Nanobody variants against a bacterial NIPSNAP domain-containing protein

Target, a bacterial NIPSNAP domain-containing protein: MPTVQLRRYEIEDGQMDVFLPYWKKLIEQREKFGFRVVFAYVDETNNDIVWAVEHDGDFAAAEAEYFHSSERAAALIGAPLVMKGIKVGMASRVV

Starting nanobody, numbered sequentially rather than by an antibody scheme: ELQLVESGGGLVQAGGSLTVSCAASGFTFSSYIMHWSRQAPGKERELVATILITGETIYADTVKGRFTISRDNAKNTLYLQMNSLKPEDTAMYYCARSERDRDYMAYWGQGTQVTVSG

All structures and shifts in binding described here are computed predictions, not measurements.

Round 1. The binder takes L52F in CDR2, with R100H and R102L in CDR3. L52 rests on target S70, R100 grazes target F67 and H68, and R102 lies against target I86 and makes a backbone hydrogen bond to target R72. Together the changes are predicted to diminish binding, so the starting design remains the current lead. The variant cannot be placed on the target with confidence, which leaves no contacts to explain the loss.

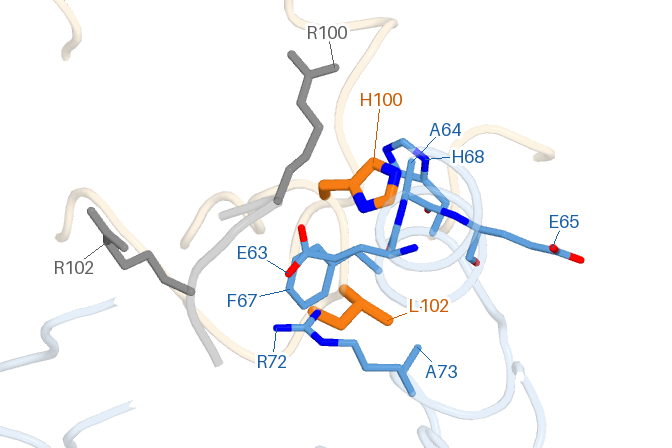
R102L and R100H, laid onto the earlier pose near target F67, H68 and R72, with old side chains gray, new ones orange and target residues blue. Here and below, any dashes link polar atoms that lie close in one sampled model; some don't hold up in repeat predictions, and the text doesn't count them.

Round 2. Y104G removes a CDR3 ring that sits against target F19 and M83. Predicted binding is essentially unchanged, and the tyrosine stays. G104 has no lasting contact, but binder E99 gains a backbone hydrogen bond to target R72, while binder R100 and M105 settle against target F67 and L81, respectively. The binder appears to reposition, and the new contacts may offset the missing ring.

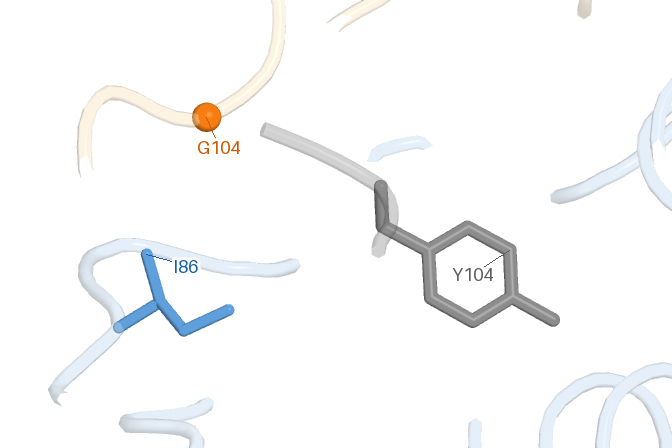
Y104G near target I86, with the old binder laid onto the new pose.

Round 3. R100P replaces the CDR3 arginine that only brushes F67 and H68 on a target helix. The change is predicted to boost binding and enters the current lead. P100 now presses on target F67, as does binder D101. Binder D103 reaches target L26 and binder M105 reaches target K84, although binder R102 loses its bond to target R72. Proline probably offers the phenyl ring a compact nonpolar partner while restricting the loop to a useful shape.

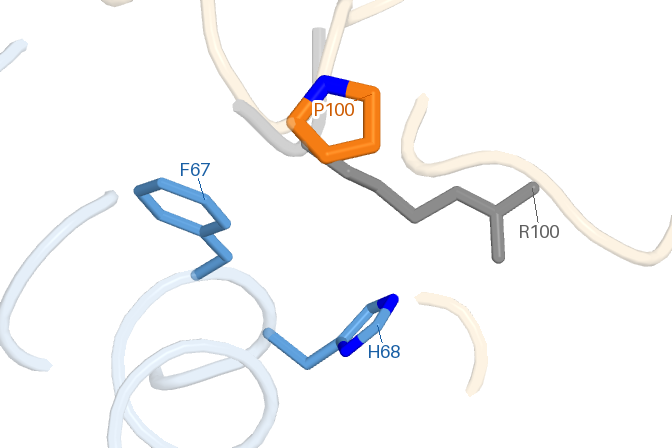
R100P beside target F67 and H68.

Round 4. In CDR1, I33P changes a residue that leans on target H68. A boost in binding is predicted, and P33 is carried forward. The proline touches both F67 and H68 of the target. Binder T50, I53 and S98 pick up target A73, H68 and F67, respectively, while binder D101 lets go of F67. The shorter, more rigid residue may let all three loops sit closer to this helical surface.

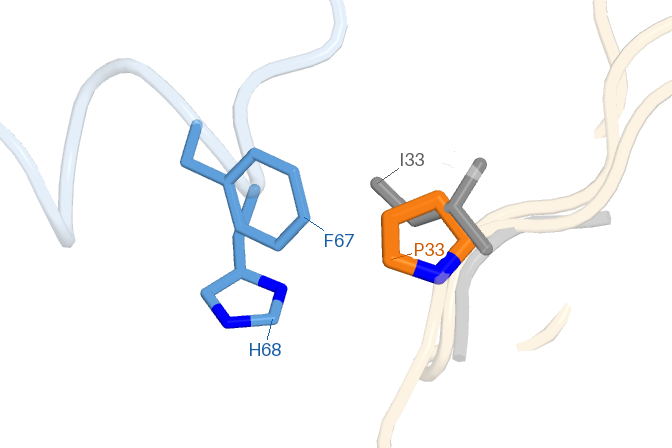
I33P beside target F67 and H68.

Round 5. S31G and P33I in CDR1 are combined with Y104S in CDR3. S31 skims target H68, and P33 contacts target F67 and H68. Y104 now lies among target F19, L26, L76, A79, L81 and M83 and hydrogen-bonds to the backbone of target Y22. This set is predicted to diminish binding sharply and is dropped. On the target, G31 still skims H68, I33 keeps only H68, and S104 hardly reaches M83. Binder T50 loses target A73, and binder S98 loses target F67 and a hydrogen bond to R72. An emptied hydrophobic pocket and a looser fit at F67 are both plausible causes, but their shares cannot be separated.

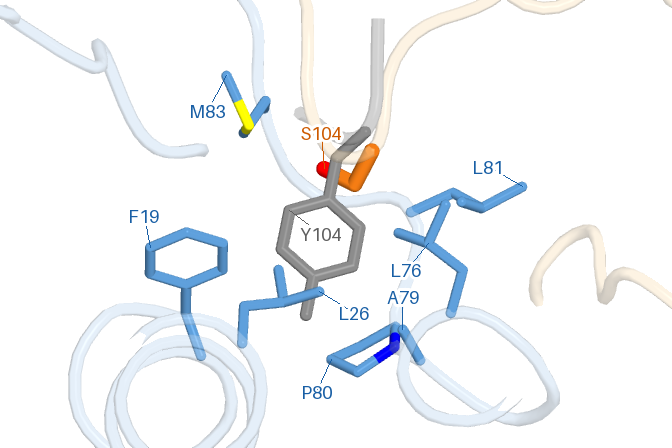
Y104S among target F19, L26, L76, L81 and M83.

Round 6. The changes are L52H and I53T in CDR2 and D101F in CDR3. L52 and I53 lie against target S70 and H68, respectively, while D101 makes a backbone hydrogen bond to target R7 and sits near the like-charged target E63. The combination is predicted to diminish binding greatly, and the current lead stands. No reliable pose emerges, so contacts cannot show whether the more polar CDR2 or the added bulk in CDR3 is responsible.

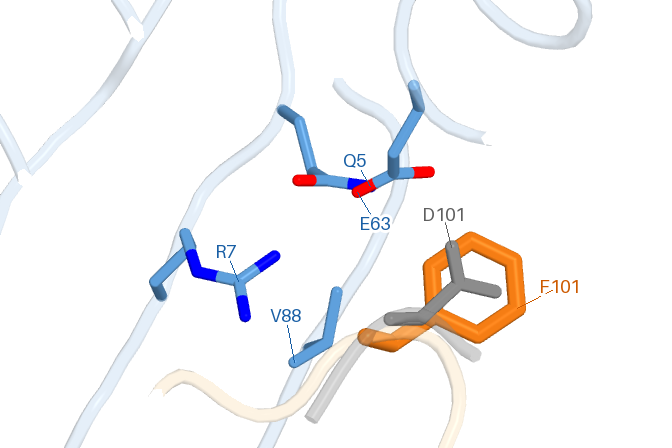
D101F near target Q5, R7, E63 and V88.

Round 7. T50L in CDR2 accompanies D103G and Y104M in CDR3. T50 touches target A73, and Y104 fills the target pocket around F19 and M83. D103 forms salt bridges with target R30 and R72, hydrogen-bonds to target Y9 and contacts target L26. Binding is predicted to diminish steeply, so none of the changes is kept. L50 still meets target A73, but G103 merely grazes target I86 and M104 finds no stable partner. Binder S98 also loses target F67, and binder D101 its bond to target R7. Removing the charged anchor and the ring together probably unseats CDR3, though no single change is isolated.

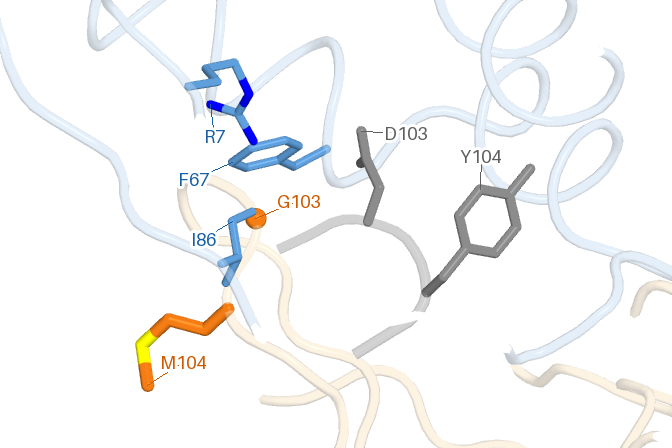
Y104M and D103G near target R7, F67 and I86, with the old binder laid onto the new pose.

Round 8. L52N, made alone, puts an amide in place of the CDR2 leucine that rests on target S70. It is predicted to diminish binding severely, and L52 is retained. N52 leaves S70 and makes only glancing contact with target H68. Binder M105 loses target M83, and binder D101 is no longer close to target E63. The two side chains are similar in size, so the likely cost lies in trading nonpolar surface for a polar group with no evident hydrogen-bond partner.

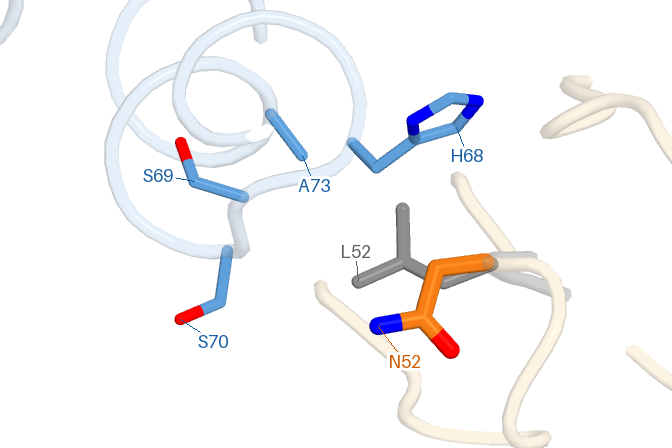
L52N near target H68, S69, S70 and A73.

Round 9. P100N exchanges the CDR3 proline lying against target F67 for asparagine. The prediction is for greatly diminished binding, so the proline stays. N100 still touches target F67, and binder M105 gains target L76. However, binder P33 loses F67, and framework residues R45 and L47 lose their backbone-to-backbone hydrogen bonds with target L81 and G78. These distant losses suggest that proline helps set the orientation of the whole binder, beyond its own contact.

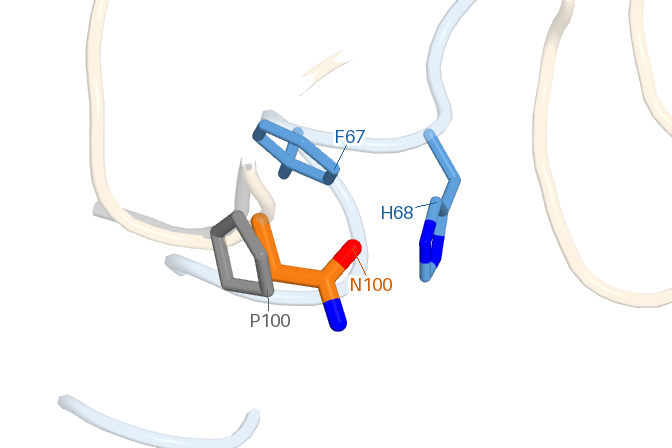
P100N beside target F67 and H68.

Round 10. P33I in CDR1 is paired with Y104F and M105Q in CDR3. On the target, P33 contacts F67 and H68, Y104 occupies the F19 pocket and bonds to the Y22 backbone, and M105 covers M83 and G85. The trio is predicted to diminish binding and is set aside. F104 lacks the hydrogen bond but stays in the pocket, adding packing against target Y22 and W23 while leaving L81. Q105 keeps only target M83, and I33 only target H68. Binder T50 and S98 lose the same contacts as in round 5. Since round 4 favors proline over isoleucine at 33, the reversal probably contributes, while the other two effects remain unresolved.

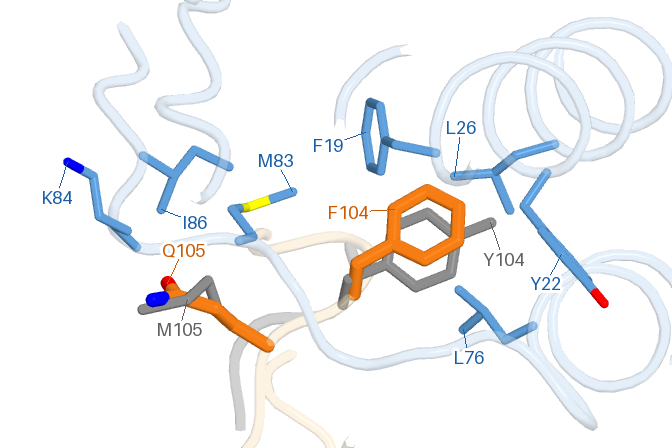
Y104F and M105Q among target F19, Y22, L26, L76 and M83.

Round 11. I58F enlarges a CDR2 side chain that lies across target S70, A73, A74 and I77. This is predicted to boost binding, and the variant becomes the current lead. F58 meets the same residues, and binder E56 gains a hydrogen bond to target S70. Binder T50, L52 and W108 give up packing on target A73, S70 and L81, respectively. The small alanines leave a shallow nonpolar patch on the target helix, which a flat ring probably covers better than a branched chain.

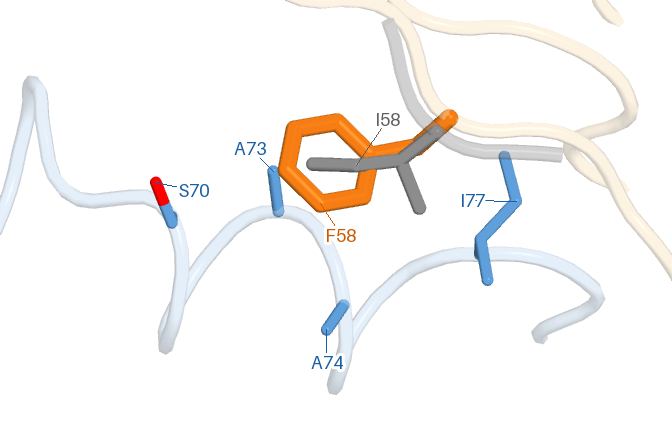
I58F against target S70, A73, A74 and I77.

Round 12. D101K reverses the charge of a CDR3 residue that has a backbone hydrogen bond to target R7. Binding is predicted to stay about level, and the current lead keeps D101. K101 preserves the bond and adds contact with target E63. Lysine beside glutamate looks attractive, but such a pairing may be worth little if water competes for both charges.

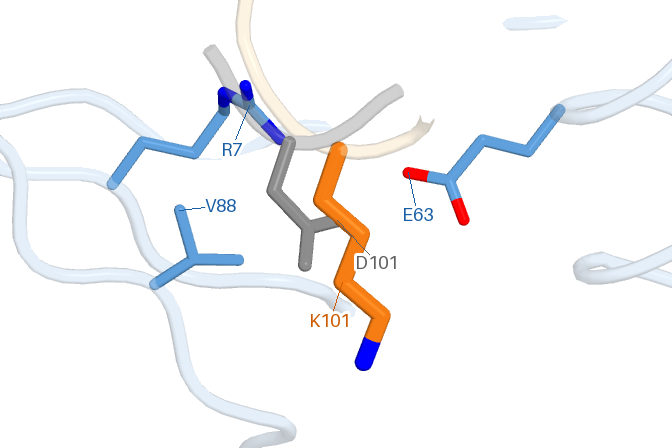
D101K near target R7, E63 and V88.

Round 13. F58Y adds a hydroxyl to the CDR2 ring covering target S70, A73, A74 and I77. The addition is predicted to diminish binding, so F58 remains. Y58 touches the same patch, but the hydrogen bond from binder E56 to target S70 disappears. The hydroxyl may disturb that neighboring bond, or be costly to strip of water against a mostly nonpolar surface.

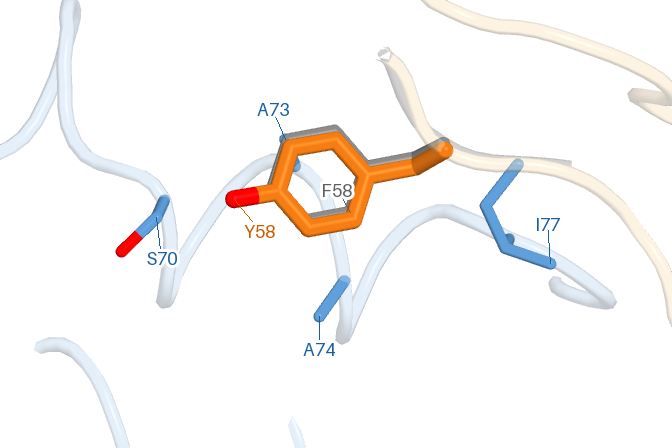
F58Y against target S70, A73, A74 and I77.

Round 14. T50E introduces an acid at a CDR2 position that now only brushes target A73 and I77. Diminished binding is predicted, and the change is discarded. E50 makes the same faint contacts, while binder P33 and S98 lose target F67 and S98 also loses its bond to target R72. Alanine and isoleucine offer a carboxylate no partner, and the longer, charged side chain may push nearby binder residues out of place.

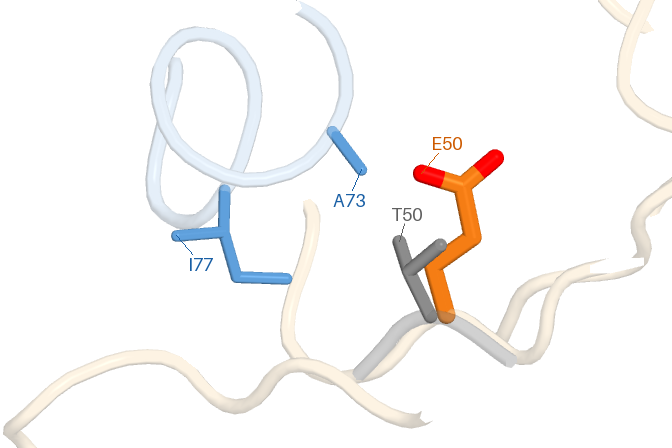
T50E near target A73 and I77.

Round 15. Each CDR receives one change: P33I, E56D and Y104F. P33 rests on target F67, E56 hydrogen-bonds to target S70, and Y104 sits among target F19, L26, L76, A79 and M83. Jointly they are predicted to diminish binding by a wide margin, leaving the current lead in place. I33 touches target H68 instead of F67, D56 scarcely reaches target S70, and F104 keeps the pocket contacts except L26. Binder S98 again loses target F67 and R72, although binder D101 gains F67 and binder D103 forms a salt bridge with R72. The lost proline and an acid too short to hold its bond are plausible causes, but this round tests neither alone.

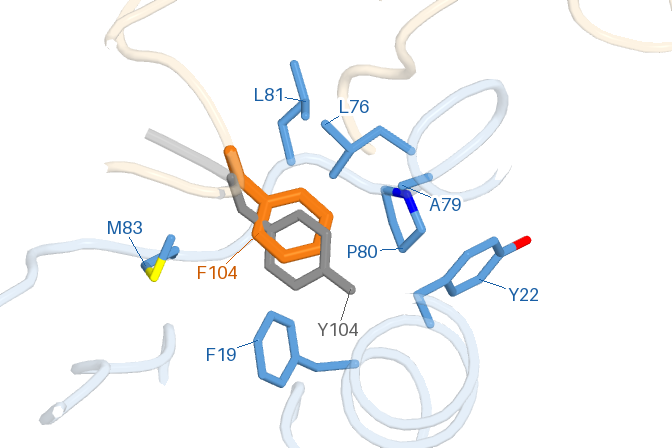
Y104F among target F19, Y22, L76, A79 and M83.

Round 16. Y32A trims a CDR1 tyrosine that has only marginal contact with target F67. The change is predicted to diminish binding, and Y32 is kept. A32 makes no persistent contact, and binder Y104 loses target F19. So little direct contact hardly explains the result. The tyrosine may instead brace the binder's own loops.

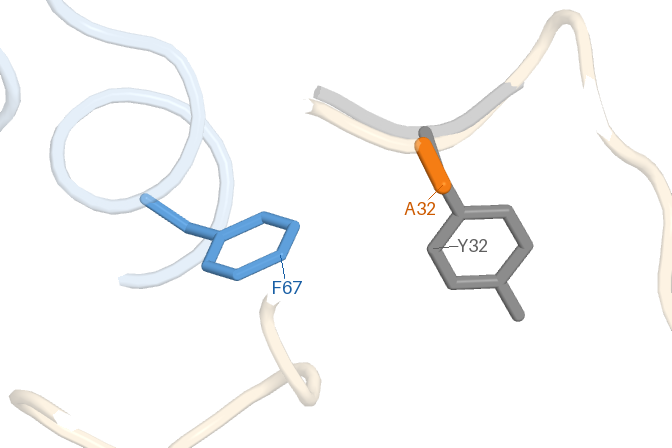
Y32A near target F67.

Round 17. Y59F in CDR2 and S98A and Y104F in CDR3 each remove a hydroxyl. Y59 skims target I77, S98 touches target F67 and hydrogen-bonds to target R72, and Y104 lies among target F19, L26, L76, A79 and M83. The set is predicted to boost binding, and all three changes are adopted. F59 still skims target I77, and A98 keeps target F67 without the bond to R72. F104 adds target Y22 and W23 and makes backbone-to-backbone hydrogen bonds with target V82 and M83. Binder D103 trades its bond to target Y9 for a salt bridge with target R72, and binder M105 gains target G85. The less polar ring may seat more fully in the pocket. The credit belongs to the group, however, since Y104F is never tried alone and also appears, alongside P33I, in the losses of rounds 10 and 15.

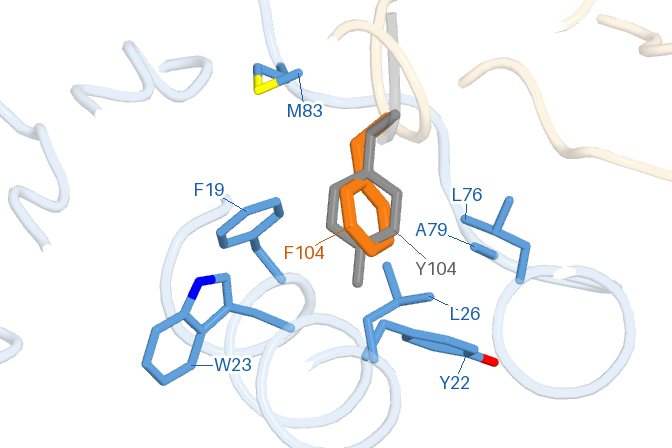
Y104F among target F19, Y22, W23, L26, L76, A79 and M83.

The best design overall is the round 17 variant, carrying I33P, I58F, Y59F, S98A, R100P and Y104F. These changes are predicted to boost binding greatly over the start, and the interface is modelled with confidence.

Final sequence: ELQLVESGGGLVQAGGSLTVSCAASGFTFSSYPMHWSRQAPGKERELVATILITGETFFADTVKGRFTISRDNAKNTLYLQMNSLKPEDTAMYYCARAEPDRDFMAYWGQGTQVTVSG

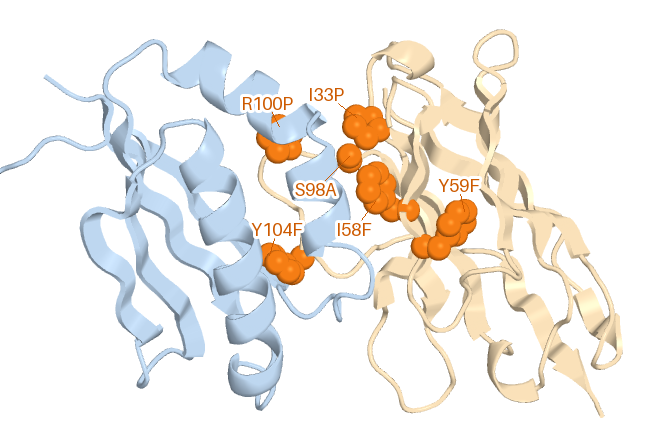
The final complex, with the target pale blue, the binder pale orange and side chains that differ from the start as orange spheres.

Along the target's helical surface, the predictions favor compact, rigid residues at F67 and H68 and nonpolar cover from S70 to I77. Prolines at binder positions 33 and 100, leucine at 52 and phenylalanine at 58 each have the support of a single change. Alanine fits at binder 98, and glutamate at 56 has the reach to bond with target S70, though both are judged only in combinations.

For the target pocket lined by F19, Y22, W23, L26, L76 and M83, the favored design places phenylalanine at binder 104, although glycine is tolerated there in the starting design, where other contacts form. The ring is flanked by an acid at 103, facing target R72, and methionine at 105, lying along target M83 to G85. Backbone hydrogen bonds from binder R45, L47, F104 and A106 hold the target loop from G78 to M83.

On the binder, the predictions argue against asparagine at 52 or 100, glutamate at 50, a hydroxyl on the ring at 58, trimming Y32 to alanine, and combinations that give up P33 or strip both 103 and 104. Reversing the charge at 101 brings no predicted gain.